A nanobody against a probable glutaredoxin from Megamimivirinae

The starting design is a 117-residue nanobody that sits against a probable glutaredoxin from Megamimivirinae, using its three CDR loops and part of its framework. None of these binders has been made or assayed; structures and outcomes alike are computed.

Target: MSYYMSPIVQKITGADPGTFVLFYVPECPYCQRALSTLRERNLPFKGYNINNISGNMPRLLQVLTTYSNLTGFNPYHTTKPIIFINGKFIGGMDDLAKYLDVQFTQ

Starting design: QLQLVESGGGLVQAGGSMRLSCAASGFTFVDAYGWHRQAPGKQRELVAKILIVSTTYDDSVKGRFTISRDNTKNTVYLQMNSLKVEDTAVYYCAALDMSGGTWSQYWGQGTQVTVSS

In silico complex, binder last:
């Protein structure tokens, strides 16, 4: 009945609505800033250390690119962190900041 | 097809209350909602905005209007209390949807709110 999906994609699409999914490495300053931002704003998230993913960053990027039509992942985004919400690709730290303070145009 | 439909507008006496609703169909999850209004001869203005957990209000409505959302229904609400004649306007629901790293903005058709003295 259920279709197999990559465990990586399942983490993105299976998260509760409104919960951020963030792929990071602990030593990355942008990753540290993204995590701090989410914690300081008391926003729910699930963080996945890329070093604990089999095949690390190359495998992660391969899987995300393969499923880019599903999540909207940009294959040219090769930096850390990699952030999703509600099954949709947001970007990195700068994109998270824009997401949290998005403005209407008028 | 992505659509926003407002309801709940009408005629109300000054000092009264009214609740607007906006149903968002075709969206998986709306990233932000806004209520805007346009009075005759004026520019459309943001009245209230709701993101995932934060809200922002125009100073003229603070303490009188409350924006809220029900994500299970993809619906946003505007509770308007202590209405003034100056609140008379067409009220528009707006949504921001982020997909593929790109923001898109959508508007409803609007609902008239008329506050009589």
């Amino acid at each position: 009945m259920s279709y197999y999906m990559s465990p990586i994609v399942q983490k993105i699409t299976g998260a509760d609505p409104g919960t951020f999914v963030l792929f990071y490495v602990p030593e990355c300053p942008y990753c540290q800033r993204a995590l701090s931002t989410l914690r300081e704003r008391n926003l729910p998230f699930k963080g996945y250390n890329i070093n604990n993913i089999s095949g690390n960053m190359p495998r992660l990027l391969q899987v995300l690119t393969t499923y880019s039509n599903l999540t909207g992942f940009n294959p040219y985004h090769t930096t850390k962190p990699i952030i999703f919400i509600n099954g949709k690709f947001i970007g990195g730290m700068d994109d998270l900041a824009k997401y949290l303070d998005v403005q209407f145009t008028q | 097809q992505l659509q926003l439909v407002e309801s709940g507008g009408g005629l109300v006496q000054a000092g009264g209350s009214m609740r607007l609703s906006c149903a968002a169909s075709g969206f998986t999850f709306v990233d932000a909602y806004g209520w805007h209004r346009q009075a005759p001869g004026k520019q459309r203005e943001l009245v209230a905005k709701i993101l995932i957990v934060s809200t922002t209000y125009d100073d003229s409505v603070k303490g009188r209007f409350t924006i809220s959302r029900d994500n299970t229904k993809n619906t946003v609400y505007l509770q308007m209390n202590s209405l003034k004649v100056e609140d008379t306007a067409v009220y528009y629901c707006a949504a921001l949807d982020m997909s593929g790293g790109t923001w898109s903005q959508y508007w409803g058709q609007g609902t008239q709110v008329t506050v009589s003295s």

Numbering is sequential along each chain and follows no antibody scheme. Binder residues H36, K49, A94, L96 and Q105 gather around target F104, near the C-terminus, while binder D31, I52, M98 and W103 meet target Y99 on a helix. In CDR1, F29 rests against target P17 and N86. Each candidate edits the working design, the best binder so far.

The first candidate combines Y33→L in CDR1 with L96→W in CDR3 and ranks far worse. Binder Y33 only grazes target F104, whereas L96 lies against target V102 and F104. Tryptophan may be too bulky there, but the variant cannot be placed reliably, and neither edit is isolated.

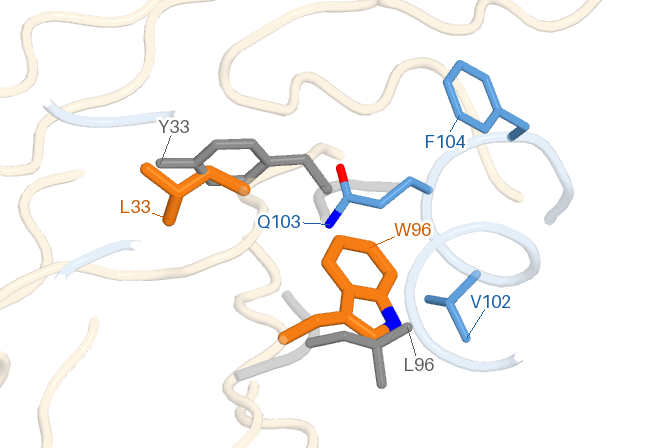
Y33→L and L96→W near target V102, Q103 and F104, with old side chains gray, new ones orange and target residues blue. These views use one predicted model apiece and draw its polar contacts as dashes; the discussion ignores those that don't recur across predictions.

With D31→N and L96→Y, predicted affinity decreases sharply. Binder D31 forms a salt bridge with target K88 and a hydrogen bond with target Y99. Asparagine removes the charge, and tyrosine puts a polar-tipped ring in leucine's nonpolar site. No dependable complex emerges to show which matters more.

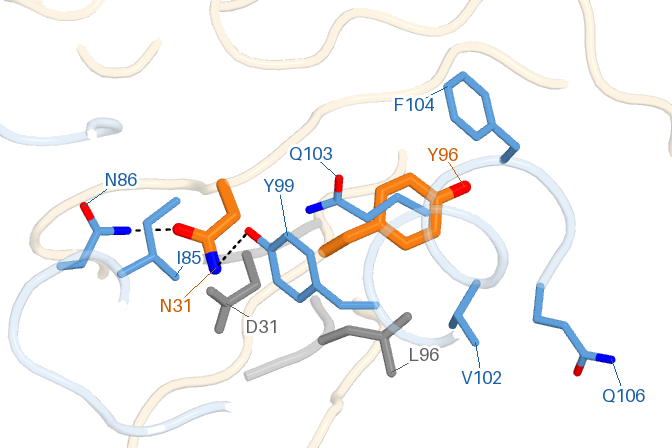
D31→N and L96→Y beside target Y99, V102 and F104.

Together, F29→S, K49→V and L96→W are predicted to weaken binding greatly. Serine removes the ring lying on target P17, and valine cannot supply lysine's hydrogen bonds to target Q103 and the backbone of target V102. Position 96 again grows, and the new arrangement is uncertain.

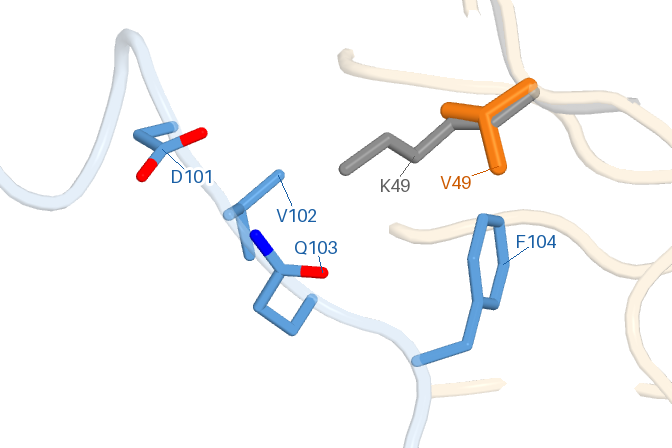
K49→V near target V102, Q103 and F104, with the variant laid onto the working design's pose.

The pair Y33→I and G100→A has a positive predicted effect. Isoleucine, like tyrosine, only brushes target F104, and alanine in CDR3 makes no lasting contact where glycine skims target G72 and F89. Elsewhere, binder L46 gains target F104 and binder I52 gains target G18, while the salt bridge to target K88 and the hydrogen bond to target Q103 disappear. These contacts do not clearly explain the gain. Both edits enter the working design.

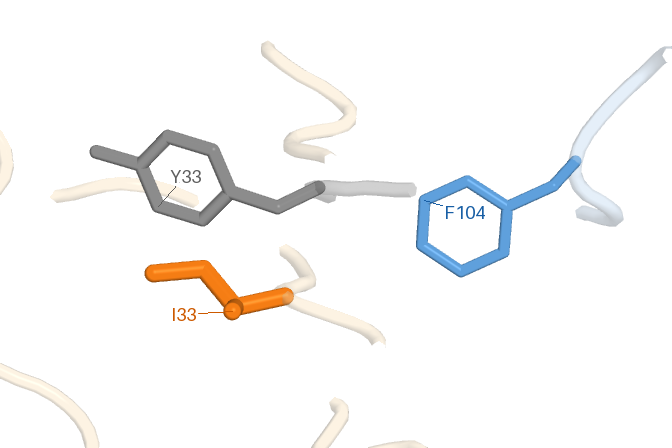
Y33→I beside target F104.

A candidate carrying I33→W, L96→R and Q105→D underperforms in silico. Arginine keeps target V102 but trades leucine's contact with target F104 for a hydrogen bond to the backbone of target Q103. Aspartate adds a hydrogen bond to target T105, and tryptophan stays peripheral. Binder L46 also leaves target F104 as binder W107 arrives, so the new polar bonds may not repay the disturbed packing around that ring.

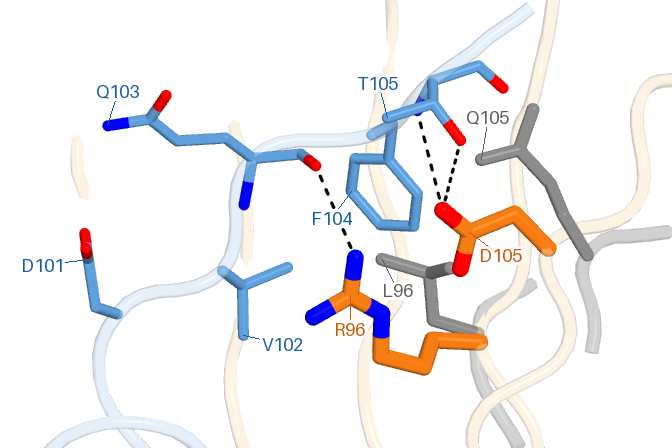
L96→R and Q105→D along target V102, Q103, F104 and T105.

Combining F29→Q, L51→F and W103→M has a strongly negative predicted effect. The edits remove one ring from target P17, G18 and N86 and another from target Y99 and V102, while enlarging the side chain facing target L100. Lost aromatic packing is a plausible cause, though no reliable placement confirms it.

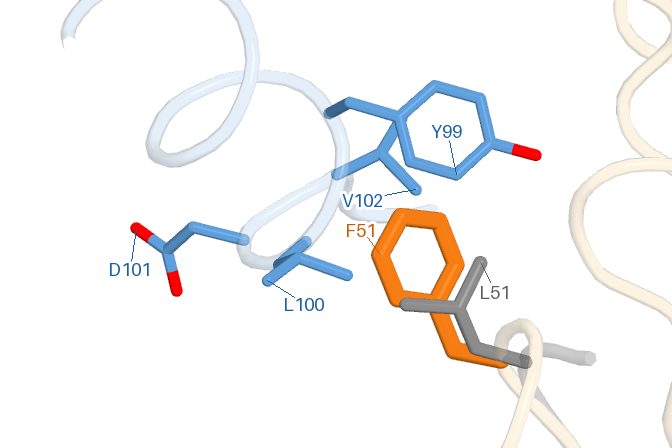
L51→F near target Y99, L100 and V102, superimposed on the working design's pose.

With S54→L alone in CDR2, predicted affinity increases. Serine scarcely reaches target L43, whereas leucine lies against both target L43 and R41, and binder L51 gains target V102. The longer, nonpolar side chain probably covers the target leucine and the hydrocarbon stem of the arginine. This candidate becomes the working design.

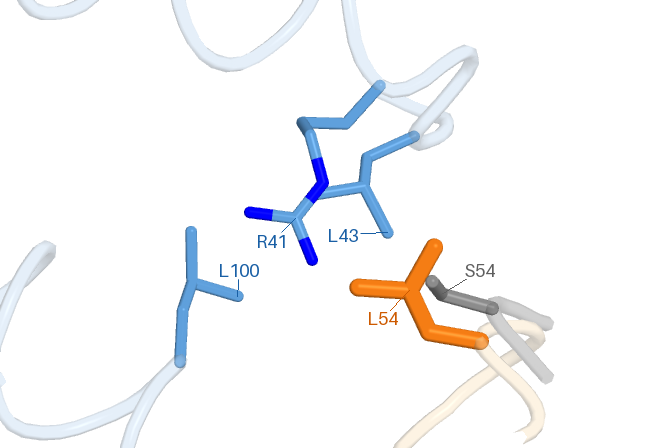
S54→L with target R41, L43 and L100.

The edits L51→V, V53→H and Q105→T rank far worse. Histidine gains contact with target L43 and P44, but valine falls short of target V102, and threonine loses both glutamine's contact with target F104 and its hydrogen bond to the backbone of target T105. The losses along the target's tail appear to outweigh the gain.

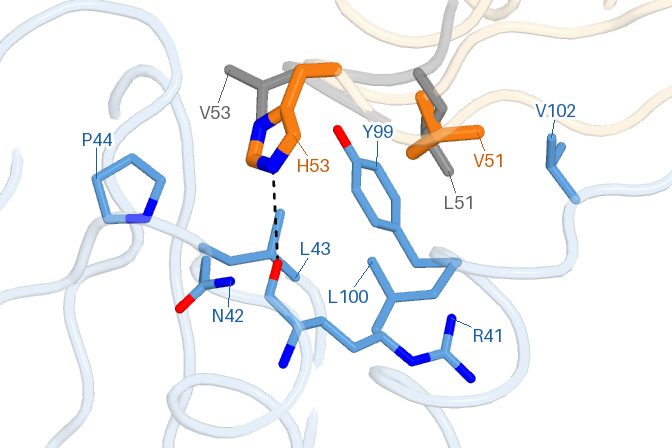
L51→V and V53→H among target L43, P44, Y99, L100 and V102.

For L54→S, W103→V and Q105→D, predicted affinity decreases steeply. Serine undoes the favorable leucine at target R41 and L43, valine offers target Y99 and V102 much less surface than tryptophan, and aspartate brings charge near target F104. The resulting contacts cannot be assigned with confidence.

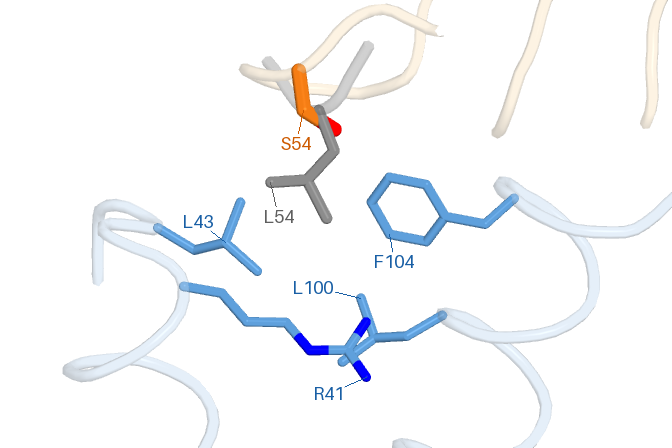
L54→S near target R41 and L43.

Pairing D31→N with L96→R is predicted to weaken binding substantially. In the working design, D31 hydrogen-bonds to target Y99 and L96 touches target V102 and F104. The salt bridge is already absent, so its loss is no explanation. Charge at the nonpolar position 96 may contribute, but the variant's placement is unresolved.

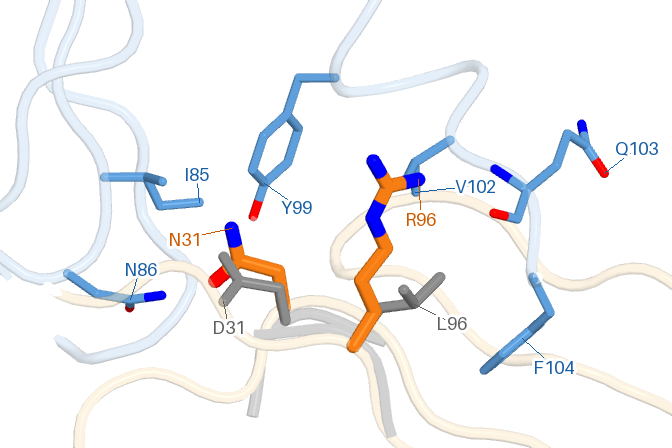
D31→N and L96→R near target Y99, V102 and F104, overlaid on the working design's pose.

The CDR2 edits K49→R and L51→K underperform by a wide margin in silico. Arginine leaves target V102 and F104 for target Q106. Lysine abandons leucine's patch of target Y99, L100 and V102 to hydrogen-bond with the backbone of target Q103 and Q106. The whole binder shifts, and its H36 and L46 lose target F104. New hydrogen bonds seem a poor exchange for this hydrophobic contact.

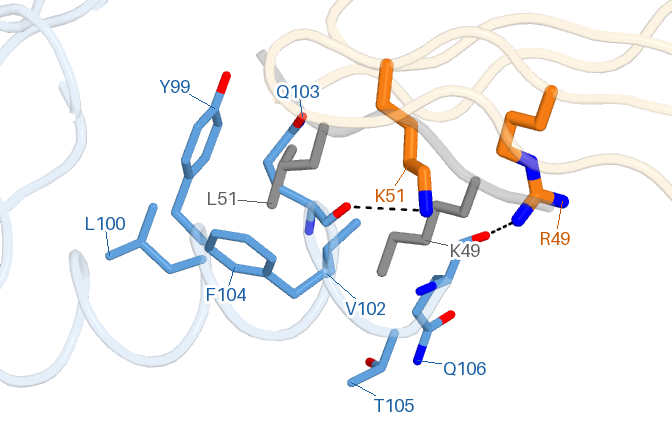
K49→R and L51→K with target Y99, L100, V102, F104 and Q106.

A candidate with I33→Y, M98→Y and W103→F ranks better. Methionine at 98 touches target Y99; tyrosine keeps that contact, reaches target I90 and hydrogen-bonds to the backbone of target F89 on a strand. Phenylalanine retains tryptophan's partners, target Y99 and V102, and the restored binder Y33 remains marginal. Binder Y98 is the likeliest contributor, although the edits are not separated. All three pass into the working design.

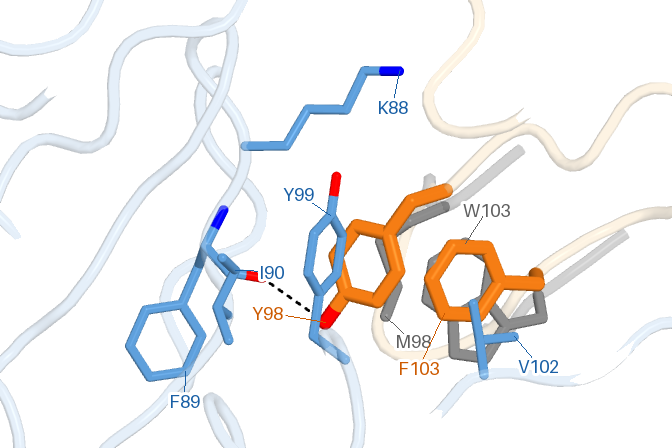
M98→Y and W103→F against target F89, I90, Y99 and V102.

The predicted effect of F29→K, A95→W and L96→A is strongly negative. Lysine replaces the ring at target P17, G18 and N86, tryptophan adds bulk where alanine just skirts target F104, and shortening position 96 probably leaves a gap by target V102 and F104. No trustworthy arrangement is obtained.

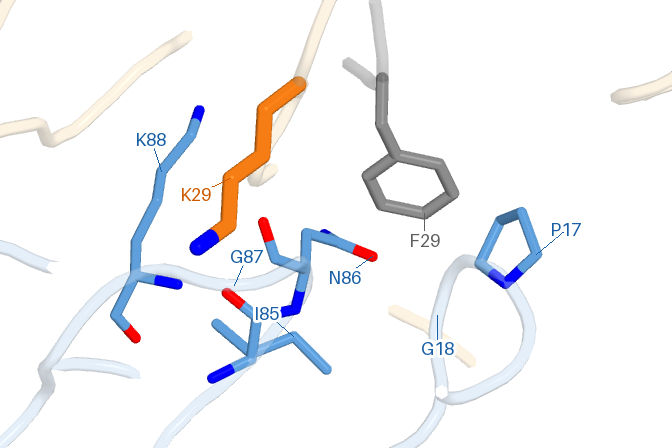
F29→K near target P17, G18 and N86, with the variant set onto the working design's pose.

With Y33→P and Y98→V, the binder ranks far worse. Valine cannot reproduce the hydrogen bond from tyrosine's side chain to the backbone of target F89, and proline may distort CDR1 even though position 33 has little target contact. Both are inferences, since the variant's position is uncertain.

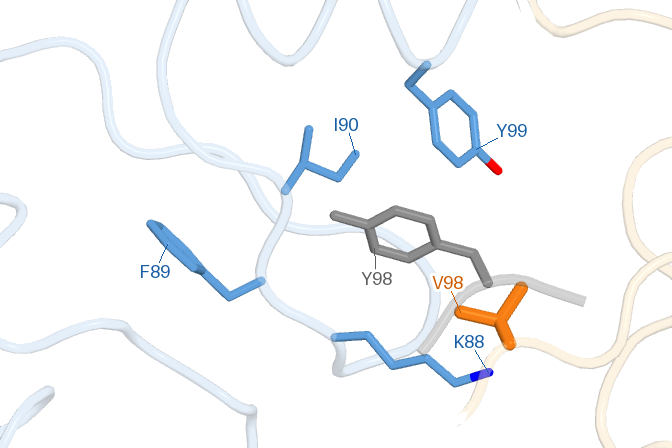
Y98→V near target F89, I90 and Y99, superimposed on the working design's pose.

The single edit A94→Y is predicted to weaken binding greatly. Tyrosine still touches target F104 and adds a hydrogen bond to the backbone of target T105. However, binder H36 loses target F104, and binder K49 and Y98 lose their hydrogen bonds to the target backbone. Alanine's small size apparently lets its neighbors close around the target.

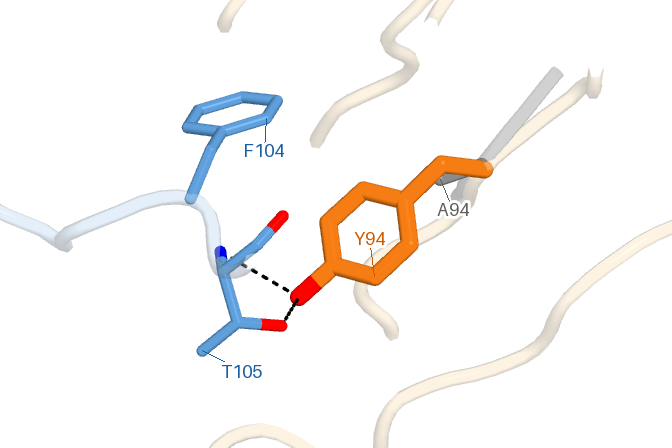
A94→Y beside target F104 and T105.

On its own, L51→F decreases predicted affinity. Phenylalanine meets target Y99, L100 and V102 just as leucine does, but binder L46 loses target F104 and binder Y98 loses its hydrogen bond. The larger, rigid ring may alter how the binder seats.

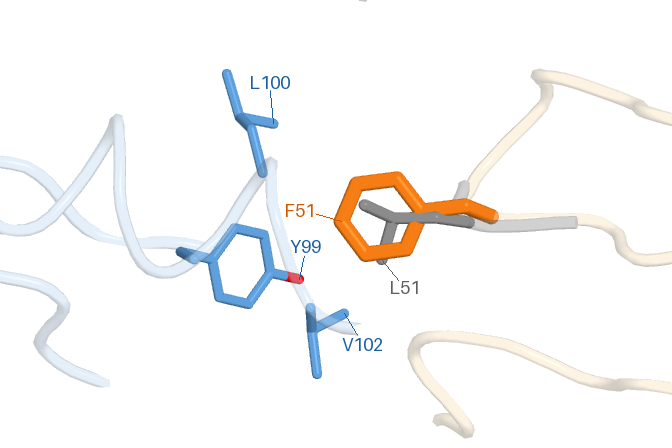
L51→F against target Y99, L100 and V102.

Introducing F29→L with L51→M has a negative predicted effect. Leucine keeps target P17 and N86 but misses target G18, while methionine keeps target Y99 and V102 but misses target L100. Binder D31 regains its salt bridge to target K88, and binder Y98 loses its hydrogen bond. Both replacements are hydrophobic, which suggests that shape matters too.

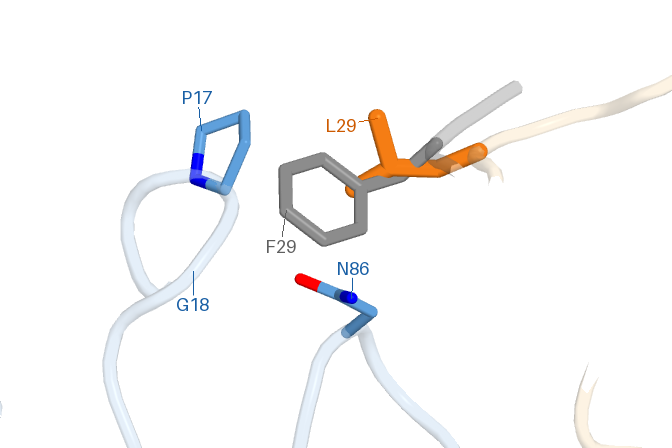
F29→L beside target P17, G18 and N86.

The best design overall carries S54→L, M98→Y, G100→A and W103→F, with position 33 back at tyrosine. It ranks far better than the start, and its interface is predicted with confidence.

Final design: QLQLVESGGGLVQAGGSMRLSCAASGFTFVDAYGWHRQAPGKQRELVAKILIVLTTYDDSVKGRFTISRDNTKNTVYLQMNSLKVEDTAVYYCAALDYSAGTFSQYWGQGTQVTVSS

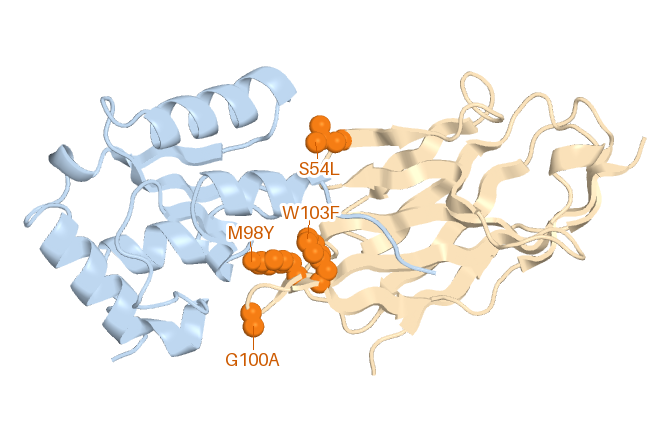
The final complex, with the target pale blue, the binder pale orange and side chains that differ from the start as orange spheres.

The predictions favor a binder that encloses target F104 with H36, L46, K49, L96, Q105 and a small residue at 94, while K49 and Q105 hydrogen-bond to the backbone of the target's tail. Around target Y99, they favor binder D31 and I52, leucine at 51 and an aromatic ring at 103. Further out, they favor phenylalanine at 29 against target P17, leucine at 54 over target R41 and L43, and tyrosine at 98 reaching the backbone of target F89. Single edits support the choices at 51, 54 and 94; the rest depend on grouped edits or modelled contacts. The predictions disfavor aromatic bulk at 51 or 94 and, less directly, replacing F29 or L96 or putting charge at 51. An added hydrogen bond or salt bridge is not expected to help when it costs close nonpolar packing.